The target is an ABM domain-containing protein, or possibly one domain of it. Its binding site is largely helical, with a stretch of strand and several loops alongside.

Target sequence: MFLDHPIITATNSFTEPDRIERLTRVYGYAAALADQADNFVFIEKVAQIHDHKGTLIVFWHEAPSDAEKQYFVQAWASKVGDGSTNVEHEI

Starting design, an 84-residue minibinder: SPSPYDILLAIADIIFRFLRKLIEMKRDGEDPRRIRRLRRLVRMFIDIWRDLLEEEIEHGGLDERQARLLRFYLRVFEAILRAQ

Computed backbone of the complex, before any changes:
């Protein structure tokens, strides 16, 4: 269900700075998942990612460990999350 | 500061890494449920990337050569995923 409609996609951005910001956020999501796969978490545990008004909401197929959550937050913050550090996790 | 083209390339590199992982999992006989979950996640990022690409083309964020190259990458993504 969650993989059918990625809410993080906004297709109505018009200015180049706004489009670059969204592109950068999508890059951050992808890079954070890639880092997770390298360390602990098979990226397949993540079902979906929402970017909801500066809060990143990660939906999981199965409950993540504290380490898995910490690595996702750190990977996100290190890549492109300098304007938003609020990350929430749901199942 | 990175251009829309630079960022789309950076995302494409990660999509290729996901596709490589998918190929490796199938080769290594990984659990079919894990393979299916990864395939769906990769499908999601390819769809997002395609939508972002088309938006940049529409708004003039890419020149003709850049658009042609990135559309070629999209065809490669689709072909690899279809073969998996």
């Amino acid at each position: 269900m969650f993989l059918d409609h990625p809410i993080i996609t906004a297709t109505n951005s018009f200015t180049e700075p706004d489009r670059i910001e969204r592109l950068t956020r999508v890059y951050g999501y992808a890079a954070a998942l890639a880092d997770q796969a390298d360390n602990f978490v098979f990226i397949e545990k993540v079902a979906q990612i929402h970017d909801h008004k500066g809060t990143l909401i990660v939906f999981w197929h199965e409950a993540p460990s504290d380490a898995e959550k910490q690595y996702f937050v750190q990977a996100w913050a290190s890549k492109v999350g300098d304007g938003s550090t609020n990350v929430e996790h749901e199942i | 500061s990175p251009s829309p083209y630079d960022i789309l390339l950076a995302i494409a590199d990660i999509i290729f890494r996901f596709l490589r992982k998918l190929i490796e999992m199938k080769r290594d006989g990984e659990d079919p449920r894990r393979i299916r979950r990864l395939r769906r996640l990769v499908r999601m990022f390819i769809d997002i990337w395609r939508d972002l690409l088309e938006e940049e083309i529409e708004h003039g964020g890419l020149d003709e050569r850049q658009a042609r190259l990135l559309r070629f990458y999209l065809r490669v993504f689709e072909a690899i995923l279809r073969a998996q």

The binder's first two helices lie against a mostly nonpolar patch that includes target Leu23, Val26, Tyr27, Ala30 and Leu33. Target Arg19 and Arg22 supply positive charge on one side, and Glu44 and Glu62 negative charge on the other. Every structure and binding effect here is a computational prediction, with no experimental measurement behind it. All mutations are in the binder, and each mutant is built from and compared with the best design so far, called the template.

## Mutant 1: positions 7 and 55

Relative to the template, p.Ile7Asn with p.Glu55Lys is predicted to make a far poorer binder. In the template, Ile7 rests against target Leu23, while Glu55 touches target Arg19 and forms a salt bridge with Arg22. The mutant cannot be placed reliably, so its contacts are unknown. A polar amide beside leucine and a positive charge beside arginines are both plausible causes.

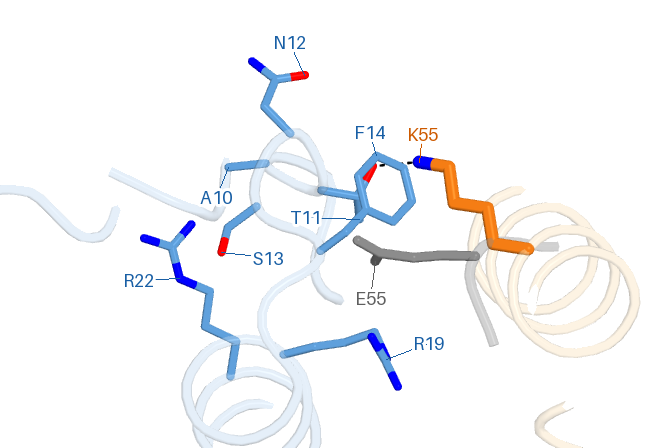
The p.Glu55Lys mutation near target Arg19 and Arg22, with the old side chain gray, the new one orange and target residues blue. These views use one predicted model apiece and draw its polar contacts as dashes; a bond that most other predictions lack is treated as absent in the text.

## Mutant 2: positions 52 and 55

With p.Leu52Gln and p.Glu55Lys, predicted binding is much looser, and no dependable arrangement emerges. Binder Leu52 normally covers target Leu23 and Val26, which offer glutamine no side-chain hydrogen bonds. Lysine again faces the arginines, but the two effects cannot be separated.

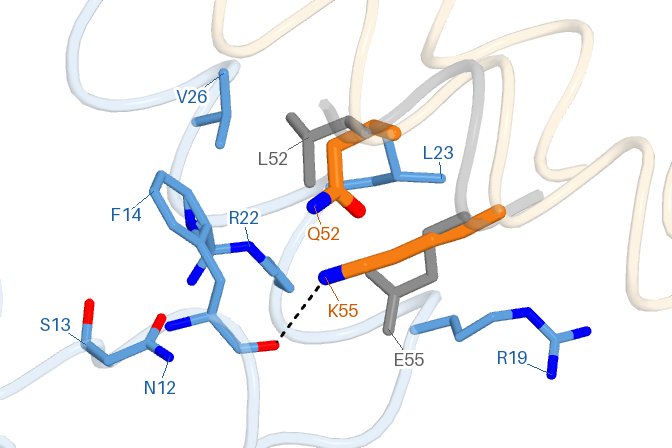
The p.Leu52Gln and p.Glu55Lys mutations beside target Arg19, Arg22, Leu23 and Val26.

## Mutant 3: positions 4 and 56

The p.Pro4Gly, p.Glu56Arg mutant is expected to bind the target far worse than the template. Binder Pro4 touches target Ile20, and Glu56 lies against target Leu23 while pairing with Arg19. The mutant's position is uncertain, but glycine presumably gives up the proline's packing, and arginine would turn an attraction into a repulsion.

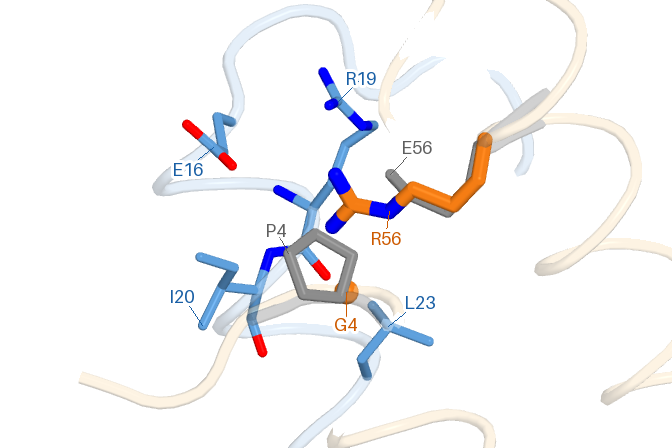
The p.Pro4Gly and p.Glu56Arg mutations, overlaid on the template's pose near target Arg19, Ile20 and Leu23.

## Mutant 4: positions 2 and 52

With p.Pro2Trp and p.Leu52Asp, the modelled interaction is severely undermined, leaving no trustworthy complex. Binder Pro2 sits in a loop and only grazes target Ile20. The likelier culprit is aspartate, since burying a charge against target Leu23 and Val26 is costly, although the tryptophan may contribute.

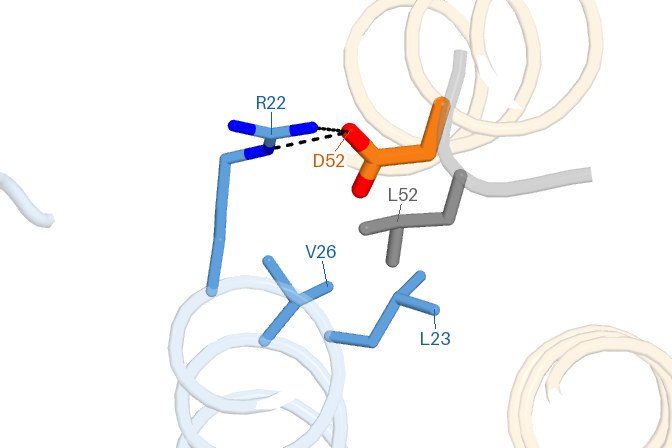
The p.Leu52Asp mutation beside target Arg22, Leu23 and Val26.

## Mutant 5: positions 4 and 45

Modelled with the target, the p.Pro4Glu, p.Phe45Val mutant appears to be a much weaker binder, with no well-defined placement. The template's Phe45 spans target Tyr29, Ala30 and Leu33, and valine is probably too short to do the same. Glutamate also brings charge to the spot where proline meets target Ile20.

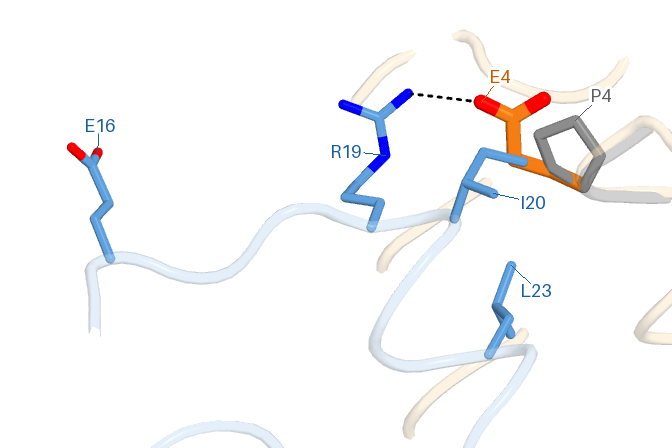
The p.Pro4Glu mutation near target Glu16, Arg19 and Ile20.

## Mutant 6: positions 51 and 55

The prediction is that p.Asp51Leu with p.Glu55Gln leaves binding about unchanged. Binder Asp51 only brushes target Thr9, whereas leucine packs against target Ile8. Gln55 trades the Arg22 salt bridge for a hydrogen bond to target Asn12, and binder Met44 loses touch with target Pro6. Gains and losses may cancel, so that salt bridge seems dispensable in this setting. The template is kept.

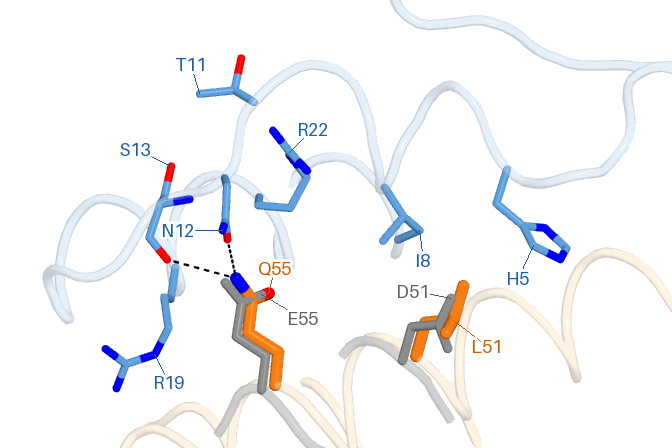
The p.Asp51Leu and p.Glu55Gln mutations near target Ile8, Asn12 and Arg22.

## Mutant 7: positions 52 and 56

Compared with the template, p.Leu52Phe with p.Glu56Asp gives a poorer predicted binder. The drop is plain rather than drastic, though the mutant's contacts are unresolved. Both mutations keep the chemical class and alter the shape: phenylalanine may crowd target Leu23 and Val26, and the shorter aspartate may struggle to reach target Arg19.

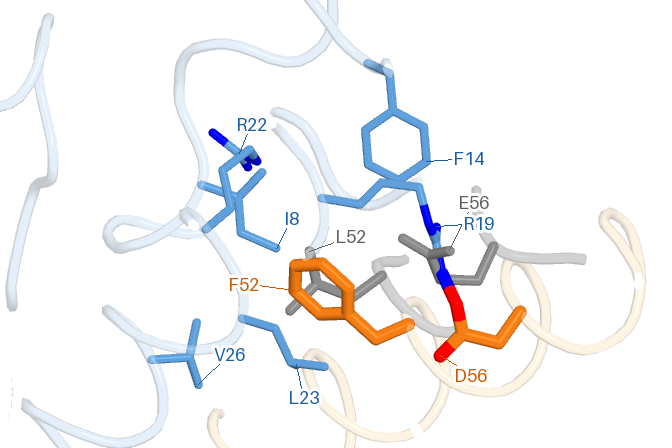
The p.Leu52Phe and p.Glu56Asp mutations beside target Arg19, Leu23 and Val26.

## Mutant 8: positions 8 and 17

With p.Leu8Met and p.Arg17Ser, predicted binding is on par with the template, which is retained. Methionine, flexible and nonpolar, takes over leucine's contact with target Leu23. Binder Arg17 only skims target Ala34, so little seems lost when serine makes no lasting contact. The binder's Met44 again slips off target Pro6.

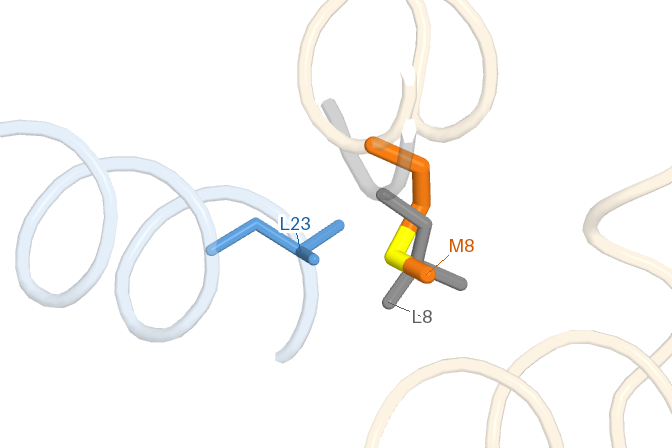
The p.Leu8Met mutation beside target Leu23.

## Mutant 9: positions 14 and 44

The p.Ile14Ser, p.Met44Phe mutant is expected to bind the target better than the template. Binder Ile14 touches target Tyr27, Ala30 and Ala31, while serine keeps only Ala30. At position 44, methionine's contact with target Pro6 gives way to phenylalanine against Ile49 in the target's strand.

The binder's unchanged Arg17 now lies against target Ala34, hydrogen-bonds to its backbone and forms a salt bridge with Asp35. Perhaps the smaller serine lets helix 1 settle closer while the ring adds nonpolar packing, but neither mutation is tested alone. Both enter the template.

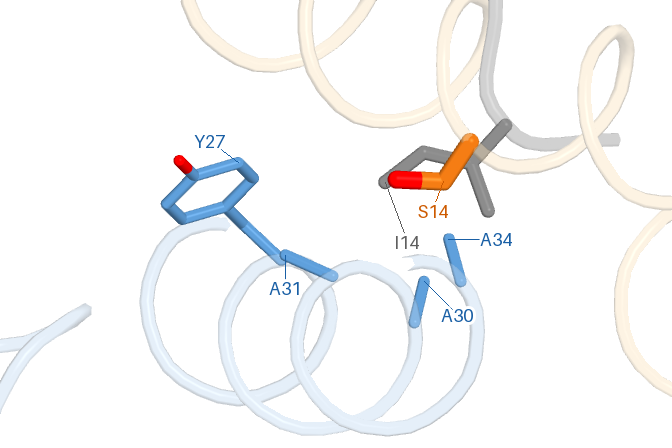
The p.Ile14Ser mutation near target Tyr27, Ala30, Ala31 and Ala34.

## Mutant 10: positions 7 and 51

With p.Ile7Leu and p.Asp51Glu, the modelled interaction is essentially undisturbed. Leucine keeps the contact with target Leu23 and adds Ile20. Glutamate keeps the contact with target Ile8 that Asp51 makes in this template, and also touches and hydrogen-bonds to target His5. These extra contacts bring no clear benefit, and neither mutation is adopted here.

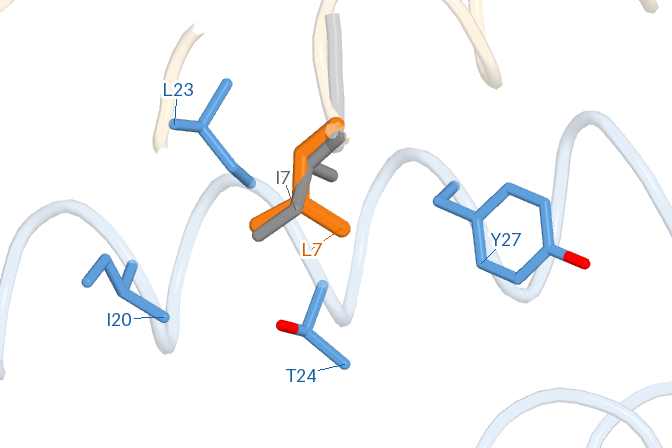
The p.Ile7Leu mutation beside target Ile20, Leu23 and Tyr27.

## Mutant 11: positions 41 and 51

In the model, the p.Leu41Pro, p.Asp51Asn mutant appears to bind far more weakly and finds no convincing fit. Binder Leu41 sits in helix 2 against target Leu33 and Ile43. Proline lacks the backbone NH that a helix needs, so it probably distorts the helix as well as losing packing. Asparagine is the lesser suspect, since position 51 has accepted both leucine and glutamate.

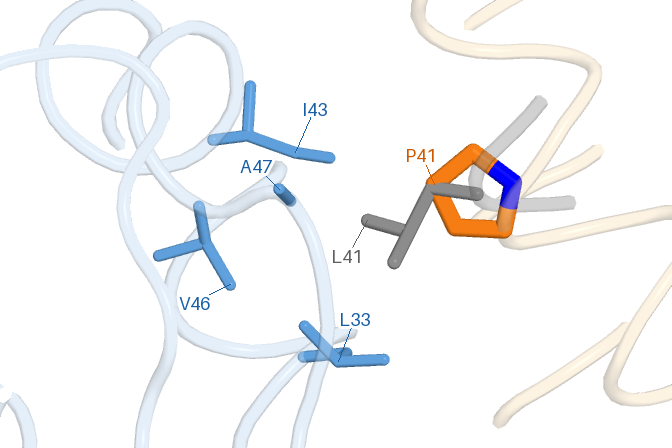
The p.Leu41Pro mutation near target Leu33, Ile43 and Val46.

## Mutant 12: positions 17, 18 and 55

The prediction is that p.Arg17Pro, p.Phe18Tyr and p.Glu55Trp together weaken binding greatly. With no reliable complex to inspect, several explanations remain. Proline removes the arginine's bonds to target Ala34 and Asp35 and may kink helix 1. Tyrosine adds a hydroxyl where Phe18 meets target Leu33 and Ala34, and tryptophan puts a bulky ring in place of the partner of target Arg22.

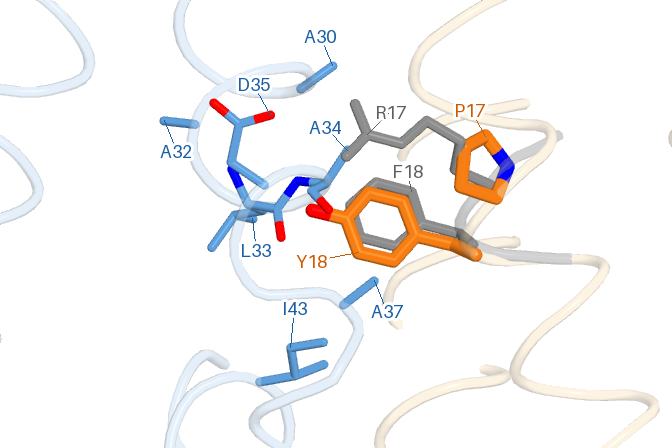
The p.Arg17Pro and p.Phe18Tyr mutations, overlaid on the template's pose near target Leu33, Ala34 and Asp35.

## Mutant 13: positions 11, 14 and 40

Relative to the template, p.Ile11Met, p.Ser14Phe and p.Arg40Gln make a far poorer predicted binder, whose placement is unclear. Binder Ile11 fits against target Val26 and Tyr27, and Arg40 has only a glancing contact with target His61. Position 14 accommodates isoleucine or serine opposite target Ala30, but phenylalanine may be too large. The change of shape at position 11 could also matter.

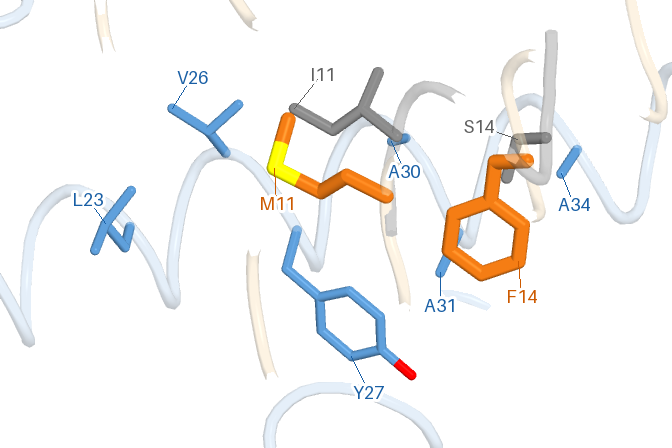
The p.Ile11Met and p.Ser14Phe mutations beside target Val26, Tyr27 and Ala30.

## Mutant 14: positions 7, 28 and 38

With p.Ile7Leu, p.Asp28Gln and p.Leu38Val, predicted binding is tighter, and all three are carried forward. Leu7 again reaches target Ile20 as well as Leu23. Position 28 has no persistent target contact before or after, and position 38 shifts from target Ile43 to Glu44. Elsewhere, binder Phe44 gains target Pro6, and Asp51 gains target His5.

A small resettling of helix 2 could explain the gain. Leu7 brings no clear benefit alongside p.Asp51Glu, so it cannot simply be given the credit here.

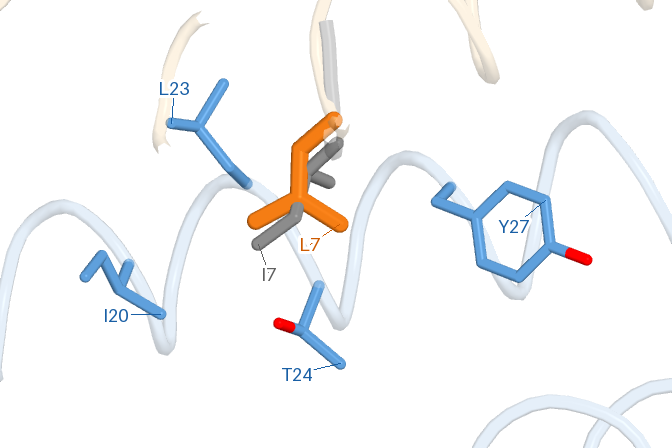
The p.Ile7Leu mutation near target Ile20, Leu23 and Thr24.

## Mutant 15: positions 3 and 21

The p.Ser3Thr, p.Lys21Ala mutant is expected to bind the target better, and it becomes the template. Loop position 3 makes no stable target contact either way, and alanine touches target Ala37 just as lysine does. The contacts therefore do not explain the gain. Alanine favors helices and may suit this nonpolar spot better than a long, charged side chain.

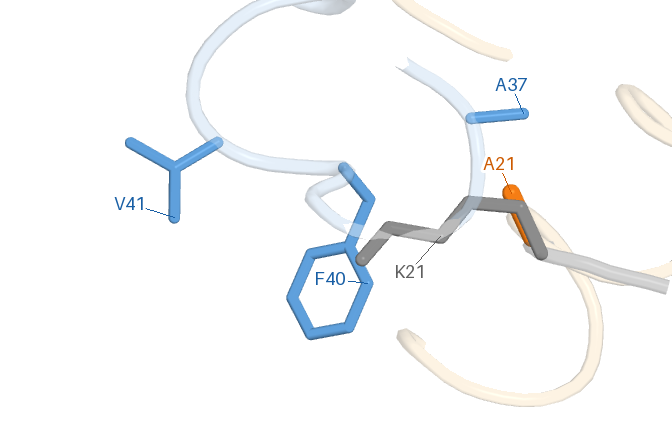
The p.Lys21Ala mutation near target Ala37, Phe40 and Val41.

## Mutant 16: positions 34 and 59

With p.Arg34Tyr and p.His59Lys, the modelled interaction is badly undermined, and both mutations are discarded. Binder Arg34 forms a salt bridge with target Glu44, which tyrosine cannot replace. His59 lies against target Phe14 and Arg19, where lysine would bring like charges together. No dependable complex shows which matters more.

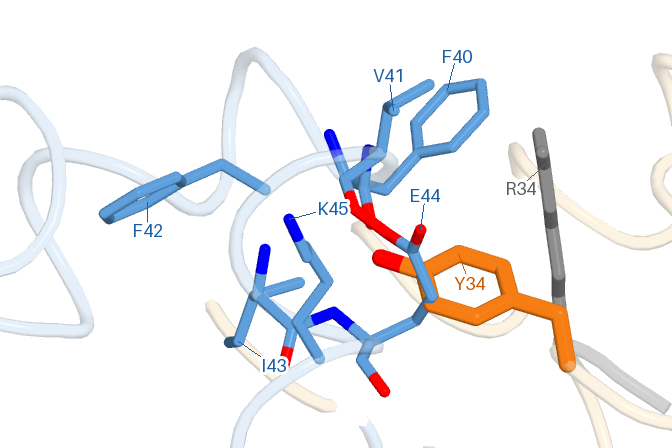
The p.Arg34Tyr mutation, overlaid on the template's pose near target Ile43, Glu44 and Lys45.

## What the predictions favor

The best design is mutant 15, which carries p.Ser3Thr, p.Ile7Leu, p.Ile14Ser, p.Lys21Ala, p.Asp28Gln, p.Leu38Val and p.Met44Phe. It is predicted to bind far better than the starting design, with a confidently modelled interface.

Final design: SPTPYDLLLAIADSIFRFLRALIEMKRQGEDPRRIRRVRRLVRFFIDIWRDLLEEEIEHGGLDERQARLLRFYLRVFEAILRAQ

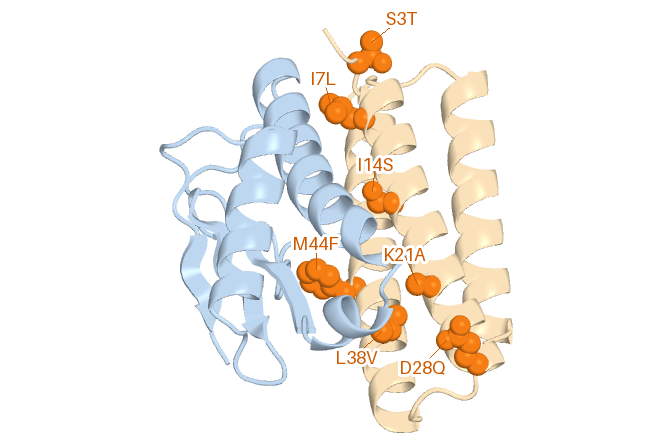
The whole final complex, with the target pale blue, the binder pale orange and side chains that differ from the start as orange spheres.

Because the mutations come in groups, the preferences at individual positions are inferences. The predictions favor a nonpolar center, with binder Leu7, Leu8, Ile11, Ile48 and Leu52 covering target Ile20, Leu23, Val26 and Tyr27, and the rings of Phe18 and Phe45 meeting target Leu33. Binder Leu41 packs against target Ile43 and Val46, while Phe44 reaches target Pro6, Gln48 and Ile49. Small side chains at binder positions 14 and 21 appear to suit target Ala30 and Ala37, with binder Glu24 and Met25 meeting target Phe40 nearby.

Around this center, the favored charges complement the target's. Binder Glu55 and Glu56 pair with target Arg22 and Arg19, and binder Arg17, Arg34 and Arg37 pair with target Asp35, Glu44 and Glu62, respectively. Position 51 is fairly permissive, and methionine at 8 and glutamine at 55 seem tolerable.

The predictions argue against positive charge at binder positions 55, 56 and 59, polar side chains at 7 and 52, bulky rings at 14 and 52, a shorter side chain at 45, and proline within either contacting helix.